Mutating a nanobody against a DUF5062 domain-containing protein

The target was a DUF5062 domain-containing protein from Alteromonadaceae.

Target sequence: MKKLKNEQQLLKMAISVGETYAKNRGYDGFSQTMGQKEKVEIIYRLLVNDKLITALGNDSEDLLSMKHRLAVWIKNKLPANHALLK

Starting nanobody, numbered sequentially along the chain: QVQLVESGGGLVQAGGSLRLSCAASGISLKKSIMAWYRQDPGKQRALVARIIGSLLIKYDDSVKGRFTISRDNAKNTVHLQMNSLKPEDTAVYYCNAHDFSRGRDYWGQGTQVTVSS

A model of the two together, with the target as the first chain:
Amino acid sequence: MKKLKNEQQLLKMAISVGETYAKNRGYDGFSQTMGQKEKVEIIYRLLVNDKLITALGNDSEDLLSMKHRLAVWIKNKLPANHALLK
Amino acid sequence: QVQLVESGGGLVQAGGSLRLSCAASGISLKKSIMAWYRQDPGKQRALVARIIGSLLIKYDDSVKGRFTISRDNAKNTVHLQMNSLKPEDTAVYYCNAHDFSRGRDYWGQGTQVTVSS
Repeated sequence: MKKLKNEQQLLKMAISVGETYAKNRGYDGFSQTMGQKEKVEIIYRLLVNDKLITALGNDSEDLLSMKHRLAVWIKNKLPANHALLK
Repeated sequence: QVQLVESGGGLVQAGGSLRLSCAASGISLKKSIMAWYRQDPGKQRALVARIIGSLLIKYDDSVKGRFTISRDNAKNTVHLQMNSLKPEDTAVYYCNAHDFSRGRDYWGQGTQVTVSS
């Protein structure tokens, strides 16, 4: 798995956008005390359920890979001239 | 083998309550998205409630405030508490699991809920 440029910043954005996406789809339950690990897993599963990203393989479903999948997801939504993409 | 078994359905008067349970074997519900669906004759299954992770929950608008989905990962079960039941809640209710370990959905055989006026 190859890390993206600015992957940690892309991940933080993906979590924020993912929370907004979930709320717009009628989900409740995110809290400010919820840890990043739990948010990443929930958002990953929601995005797979809604077919916005493809599922990781059975042997590849770990936290690091979920984080990377979310970062790729948000990278693909950004305009090419975005500061995080250079 | 993966198996989902619903229970707790039956006949109840309007205004009453039922608690549906779904027991899973052969999969871990902790890594699954769990849901309850209903089906009317001749129609597609419709989402009633979905729970993602420990606390992210969505309800159909018609049941919000009356039904509560919950999960017990230690017992590998999911529940639907159905309060203030109305005749229009009459349907077959199905437990659904999307299992990320196997990349597929599993369904129970359904449990009938009948609400009389």

Every structure and effect described here is a computed prediction, and no binding measurements were involved.

The first mutant combined I33Q in CDR1 with I52V in CDR2. The nanobody's I33 lay against target N49, and its I52 against target Y27, I42 and L46. Predicted binding was greatly reduced, and no reliable complex emerged. Shortening I52 may have loosened a hydrophobic cluster, though the polar glutamine could also have been responsible.

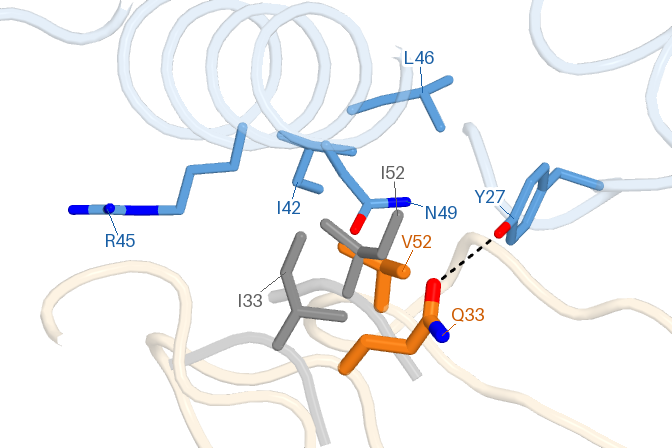
I52V and I33Q near target Y27, I42, L46 and N49, with old side chains gray, new ones orange and target residues blue. Throughout, dashed lines are the polar contacts of just the one model drawn; the description keeps to bonds found in a majority of the models.

Again from the starting design came L55S and I57T, both in CDR2. L55 only grazed target D28 and G29, while I57 made a backbone-to-backbone hydrogen bond with D28. Together they greatly improved predicted binding, and this became the working design. T57 kept the backbone bond, and S55 added a hydrogen bond to the backbone of G29. A small hydroxyl probably suited this target loop better than an underused leucine.

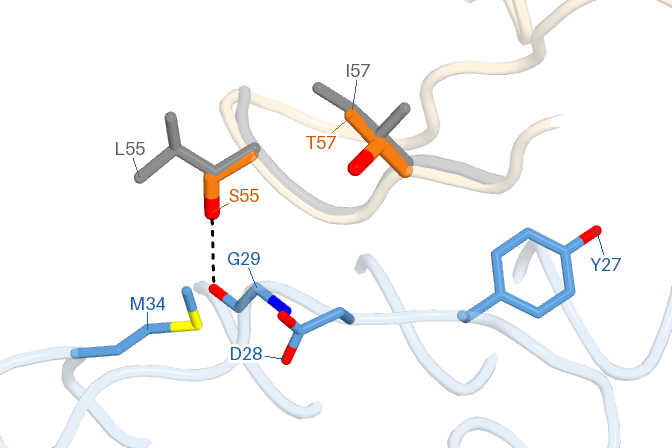
L55S and I57T beside target Y27, D28, G29 and M34.

Next, I33V was paired with the reversal T57I. I33 now touched target R45 as well as N49, and T57 held the backbone bond to D28. Predicted binding was essentially unchanged, so neither was kept. V33 reached only N49, the nanobody's I52 picked up R45, and the backbone bond survived. That suggested the earlier gain had owed more to S55 than to T57.

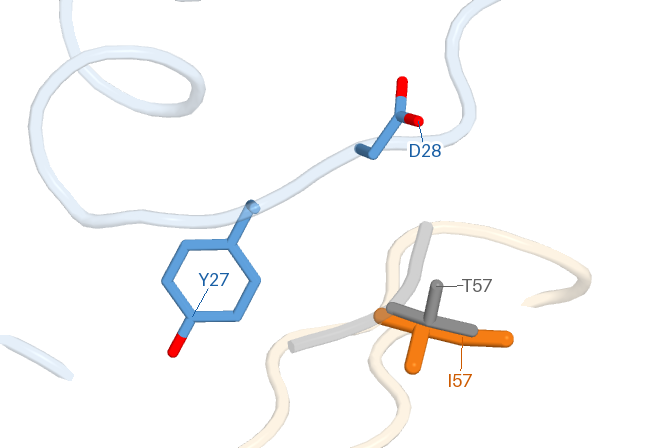
T57I beside target Y27 and D28.

I52Y and S55L were then joined by S101D in CDR3. I52 sat against target Y27, I42 and L46, S55 bonded to G29, and S101 scarcely reached N58. This combination was predicted to weaken binding severely, leaving the nanobody's placement uncertain. Tyrosine may have crowded the hydrophobic cluster, and leucine could not supply the serine's hydrogen bond, but the individual effects were not separated.

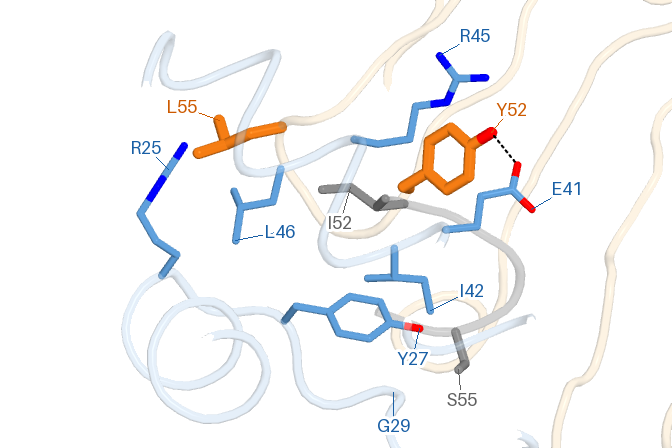
I52Y and S55L among target R25, Y27, G29, I42 and L46.

K31Q was tested alone, at a CDR1 lysine that only brushed target R45 and E61. Predicted binding was reduced, and the lysine stayed. Q31 did form a backbone hydrogen bond to R45, so the contacts did not explain the loss. Perhaps a positive charge near E61 had been useful.

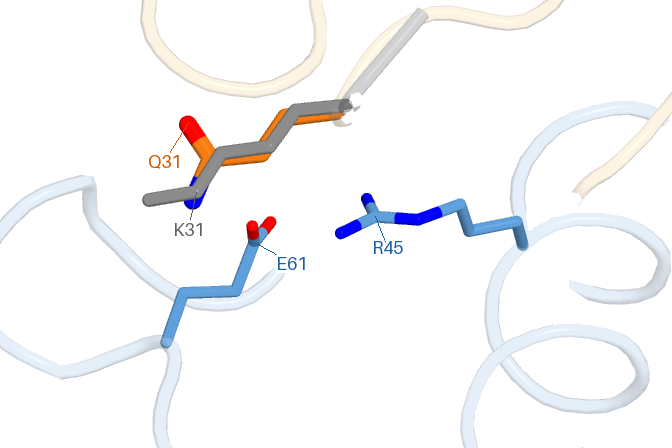
K31Q near target R45 and E61.

L56P changed a CDR2 leucine that nestled among target Y27, D28, G29, F30 and I42. The result was a large reduction in predicted binding, with no dependable docking arrangement. Proline lacks leucine's reach and constrains the backbone, so it probably left this pocket poorly filled and may have distorted the loop.

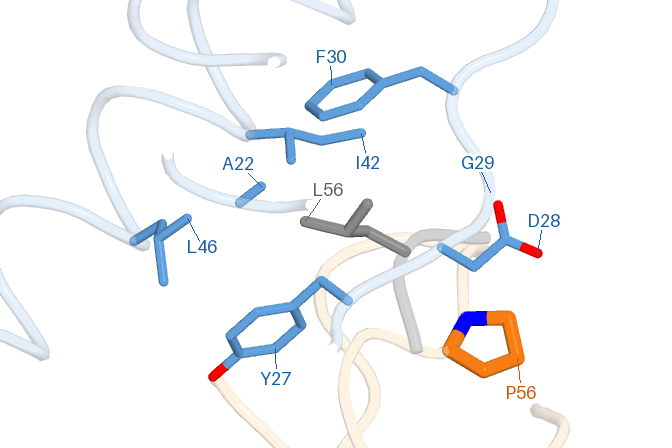
L56P laid onto the working design's pose, with target Y27, D28, G29, F30 and I42.

Another mutant carried L56S and S101N, replacing that same leucine and the serine at the edge of target N58. Predicted binding was again sharply reduced, and the complex could not be modelled with confidence. A small polar serine would be a poor substitute for leucine against aromatic and aliphatic side chains, although S101N may have contributed.

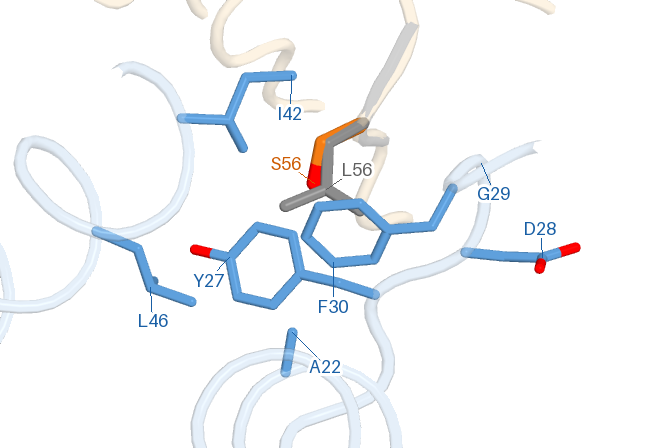
L56S overlaid on the working design's pose, near target Y27, F30 and I42.

L56P was then combined with F100Y. Besides the leucine in its pocket, this changed a CDR3 phenylalanine resting on target R45 and V48. The pair was predicted to weaken binding greatly and gave no trustworthy pose. Since L56P had done as much alone, little could be learned about the tyrosine.

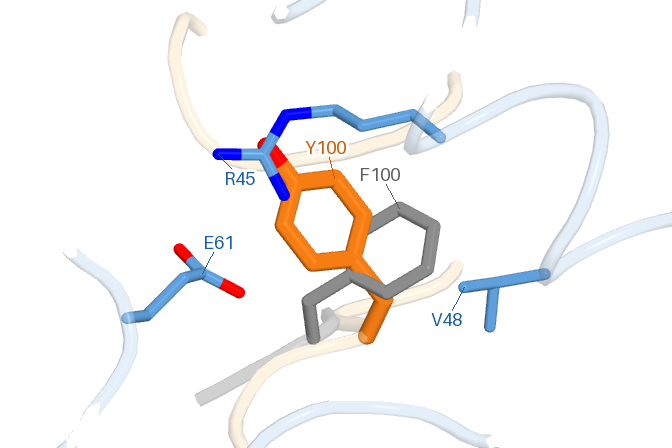
F100Y laid onto the working design's pose, near target R45, V48 and E61.

S55N, L56F and F100L came together, altering the serine bonded to target G29, the pocket leucine, and the ring lying on R45 and V48. Predicted binding was much reduced, with no settled position for the nanobody. Phenylalanine is hydrophobic but may have been too bulky for the leucine's place; either companion mutation could also have hurt.

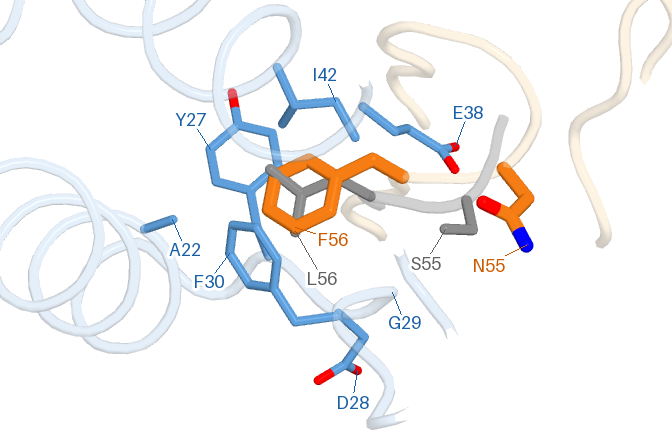
L56F and S55N among target Y27, D28, G29, F30 and I42.

S54G and S101T changed two of the nanobody's serines. S54, in CDR2, hydrogen-bonded to target E38, while S101 made only glancing contact with N58. They left predicted binding about the same and were not carried forward. G54 had no persistent contact, whereas T101 packed against N58. Either the E38 bond mattered little, or the new packing offset its loss.

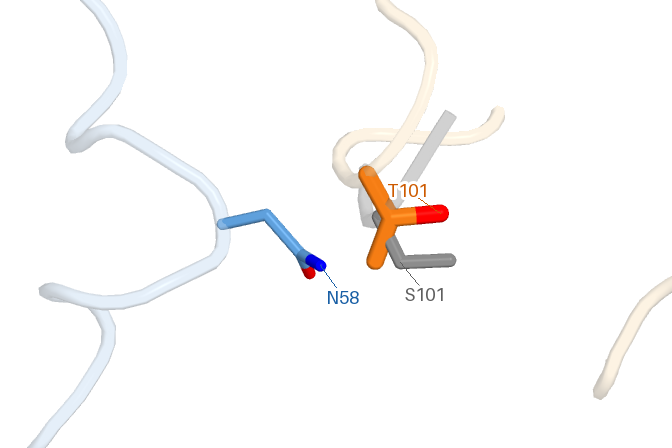
S101T beside target N58.

The next mutant held I52S, L56F and S101P. I52 and L56 both leaned on target Y27 and I42, and S101 lay at the fringe by N58. Predicted binding suffered a large reduction, and no convincing complex was found. Shrinking one hydrophobic residue while enlarging its partner probably spoiled their shared fit, with proline's effect on CDR3 unknown.

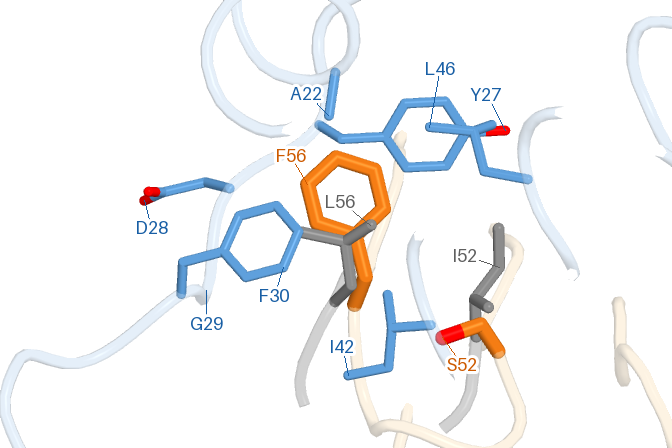
L56F and I52S superimposed on the working design's pose, with target Y27, F30, I42 and L46.

K31W, L56S and T57N replaced the lysine near target R45 and E61, the pocket leucine, and the threonine whose backbone paired with D28. These were predicted to weaken binding greatly, and the binding mode became uncertain. Losing the leucine was a plausible cause, although the mutations at 31 and 57 could not be judged separately.

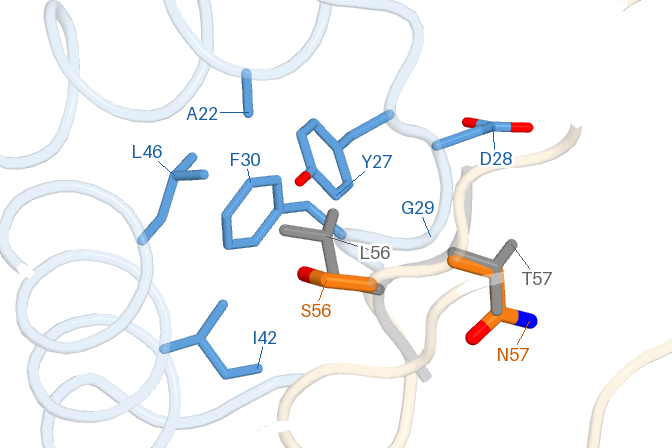
L56S and T57N laid onto the working design's pose, near target Y27, D28, G29 and F30.

T57V, on its own, swapped a hydroxyl for a methyl group on the residue bonded to target D28. Predicted binding was effectively unchanged, and threonine was retained. Valine made the same backbone bond, as isoleucine had. Among these beta-branched residues, the main chain seemed to do the work.

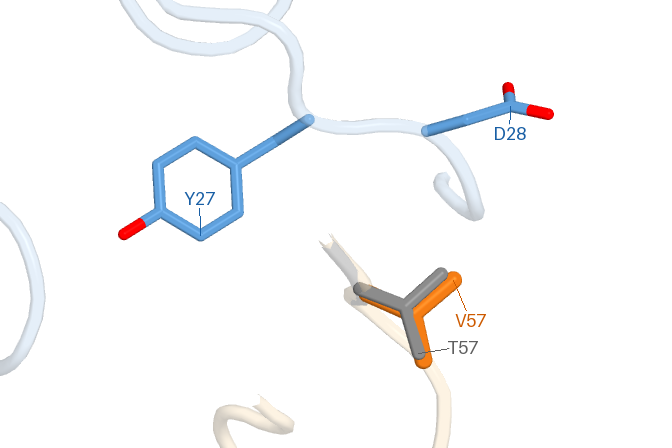
T57V beside target Y27 and D28.

I33Y and S55E followed, changing the isoleucine against target R45 and N49 and the serine bonded to G29. Predicted binding was heavily reduced, and no pose could be trusted. Tyrosine may have been too large against the target helix, while glutamate would lose the hydroxyl and bring negative charge near D28. Either could account for the result.

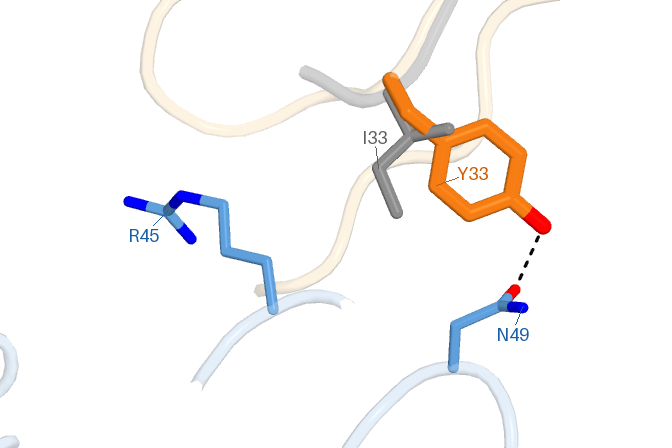
I33Y near target R45 and N49.

K58V altered a CDR2 lysine that hydrogen-bonded to the backbone of target R25 and lay across G26 and Y27. This mutation was predicted to strengthen binding, and it joined the working design. V58 gave up the hydrogen bond but kept the packing, and the nanobody's F100 gained contact with target Y44. A compact hydrophobic residue may have covered Y27 at less cost than a flexible lysine, whose charge also sat near R25.

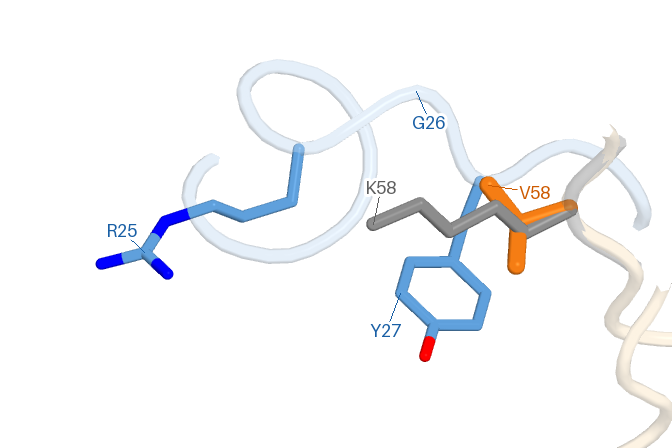
K58V beside target R25, G26 and Y27.

L56I moved just one branch of the side chain enclosed by target Y27, D28, G29, F30 and I42. Predicted binding was greatly reduced, so leucine remained. I56 kept the other contacts but lost D28, and the neighboring S55 lost its hydrogen bond to G29. Branching closer to the backbone probably disturbed the fit between the two loops. This site appeared to select for shape as well as hydrophobicity.

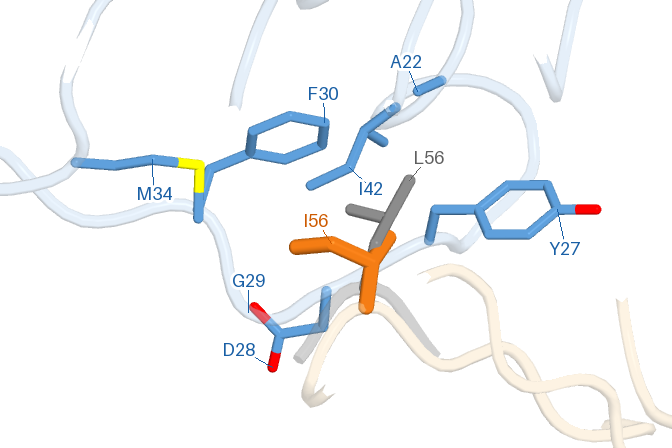
L56I among target Y27, D28, G29, F30 and I42.

H98F and R102L changed two CDR3 residues with no stable contact to the target. The pair was predicted to weaken binding markedly, and the model could not place the nanobody reliably. The earlier contacts offered no explanation; the hydrophobic replacements may have altered the conformation of CDR3.

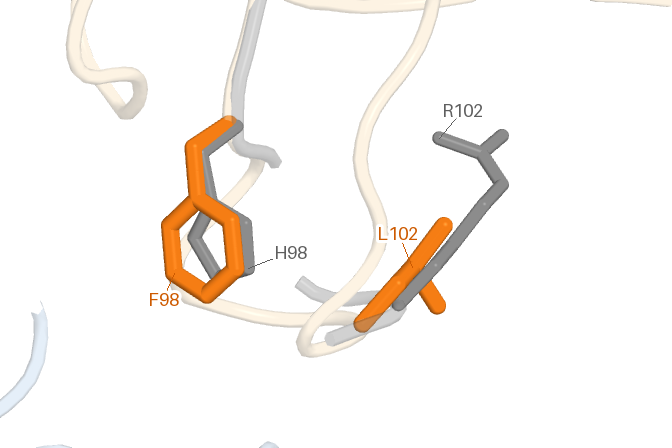
H98F and R102L laid onto the working design's pose, with no target residue close enough to draw.

F100T, S101A and D105H also lay in CDR3. F100 rested on target Y44, R45 and V48, S101 skimmed N58, and D105 made no lasting contact. Predicted binding was improved, and all three entered the working design. T100 hydrogen-bonded to R45 while still touching V48, A101 packed against N58, and H105 remained out of steady contact. The nanobody's K31 regained the backbone bond to R45 it had at the start, and its H98 now packed against and hydrogen-bonded to N49. Removing the bulky ring may have let the loop settle closer, but no single mutation could be credited.

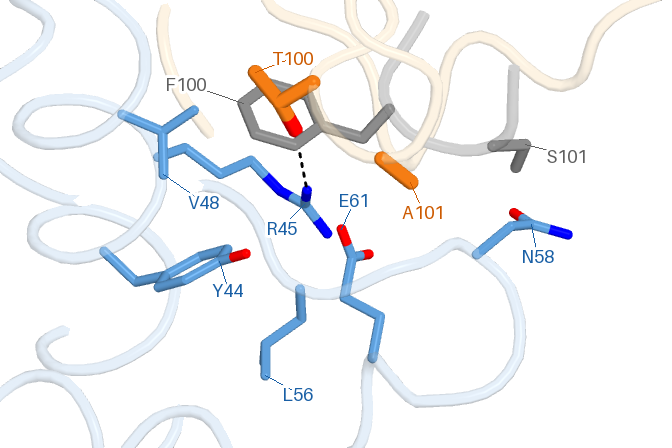
F100T and S101A near target Y44, R45, V48 and N58.

That mutant was the best design overall. It carried L55S, I57T, K58V, F100T, S101A and D105H, with a confidently modelled interface and predicted binding greatly improved over the start.

Final nanobody: QVQLVESGGGLVQAGGSLRLSCAASGISLKKSIMAWYRQDPGKQRALVARIIGSSLTVYDDSVKGRFTISRDNAKNTVHLQMNSLKPEDTAVYYCNAHDTARGRHYWGQGTQVTVSS

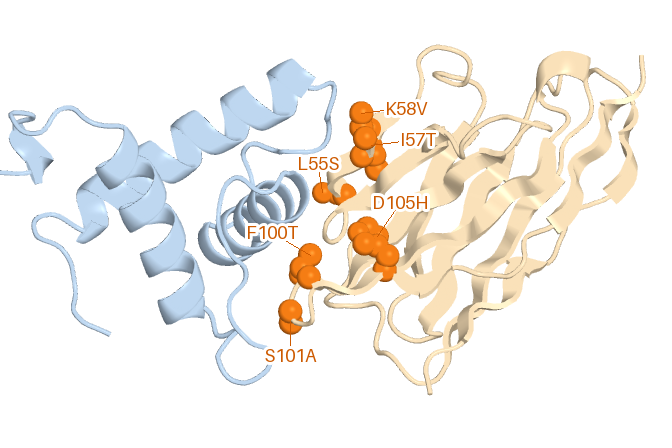
The final complex, with the target pale blue, the nanobody pale orange and side chains differing from the start shown as orange spheres.

What the predictions favored was, above all, a close fit of CDR2 to the target's loop from G26 to F30 and the adjoining I42 and L46. The nanobody needed leucine at 56, where even isoleucine was costly. Isoleucine at 52 was best retained, though its replacements were only tested alongside other mutations. Around these, the favored arrangement had R50 bonded to target Y27, a small hydroxyl at 55 for the G29 backbone, and valine at 58 against G26 and Y27. Position 57 supplied a backbone bond to D28 and accepted threonine, valine or isoleucine.

Against target R45, V48, N49 and N58, the predictions favored lysine at nanobody position 31, a modest aliphatic residue at 33, and small residues at 100 and 101, with threonine at 100 able to hydrogen-bond to R45. They argued against any tested replacement of L56 and, less directly, against large side chains at 33, 52 or 55. They also disfavored making H98 and R102 hydrophobic together: both had seemed idle, yet in the final model they touched target N49 and N58, respectively.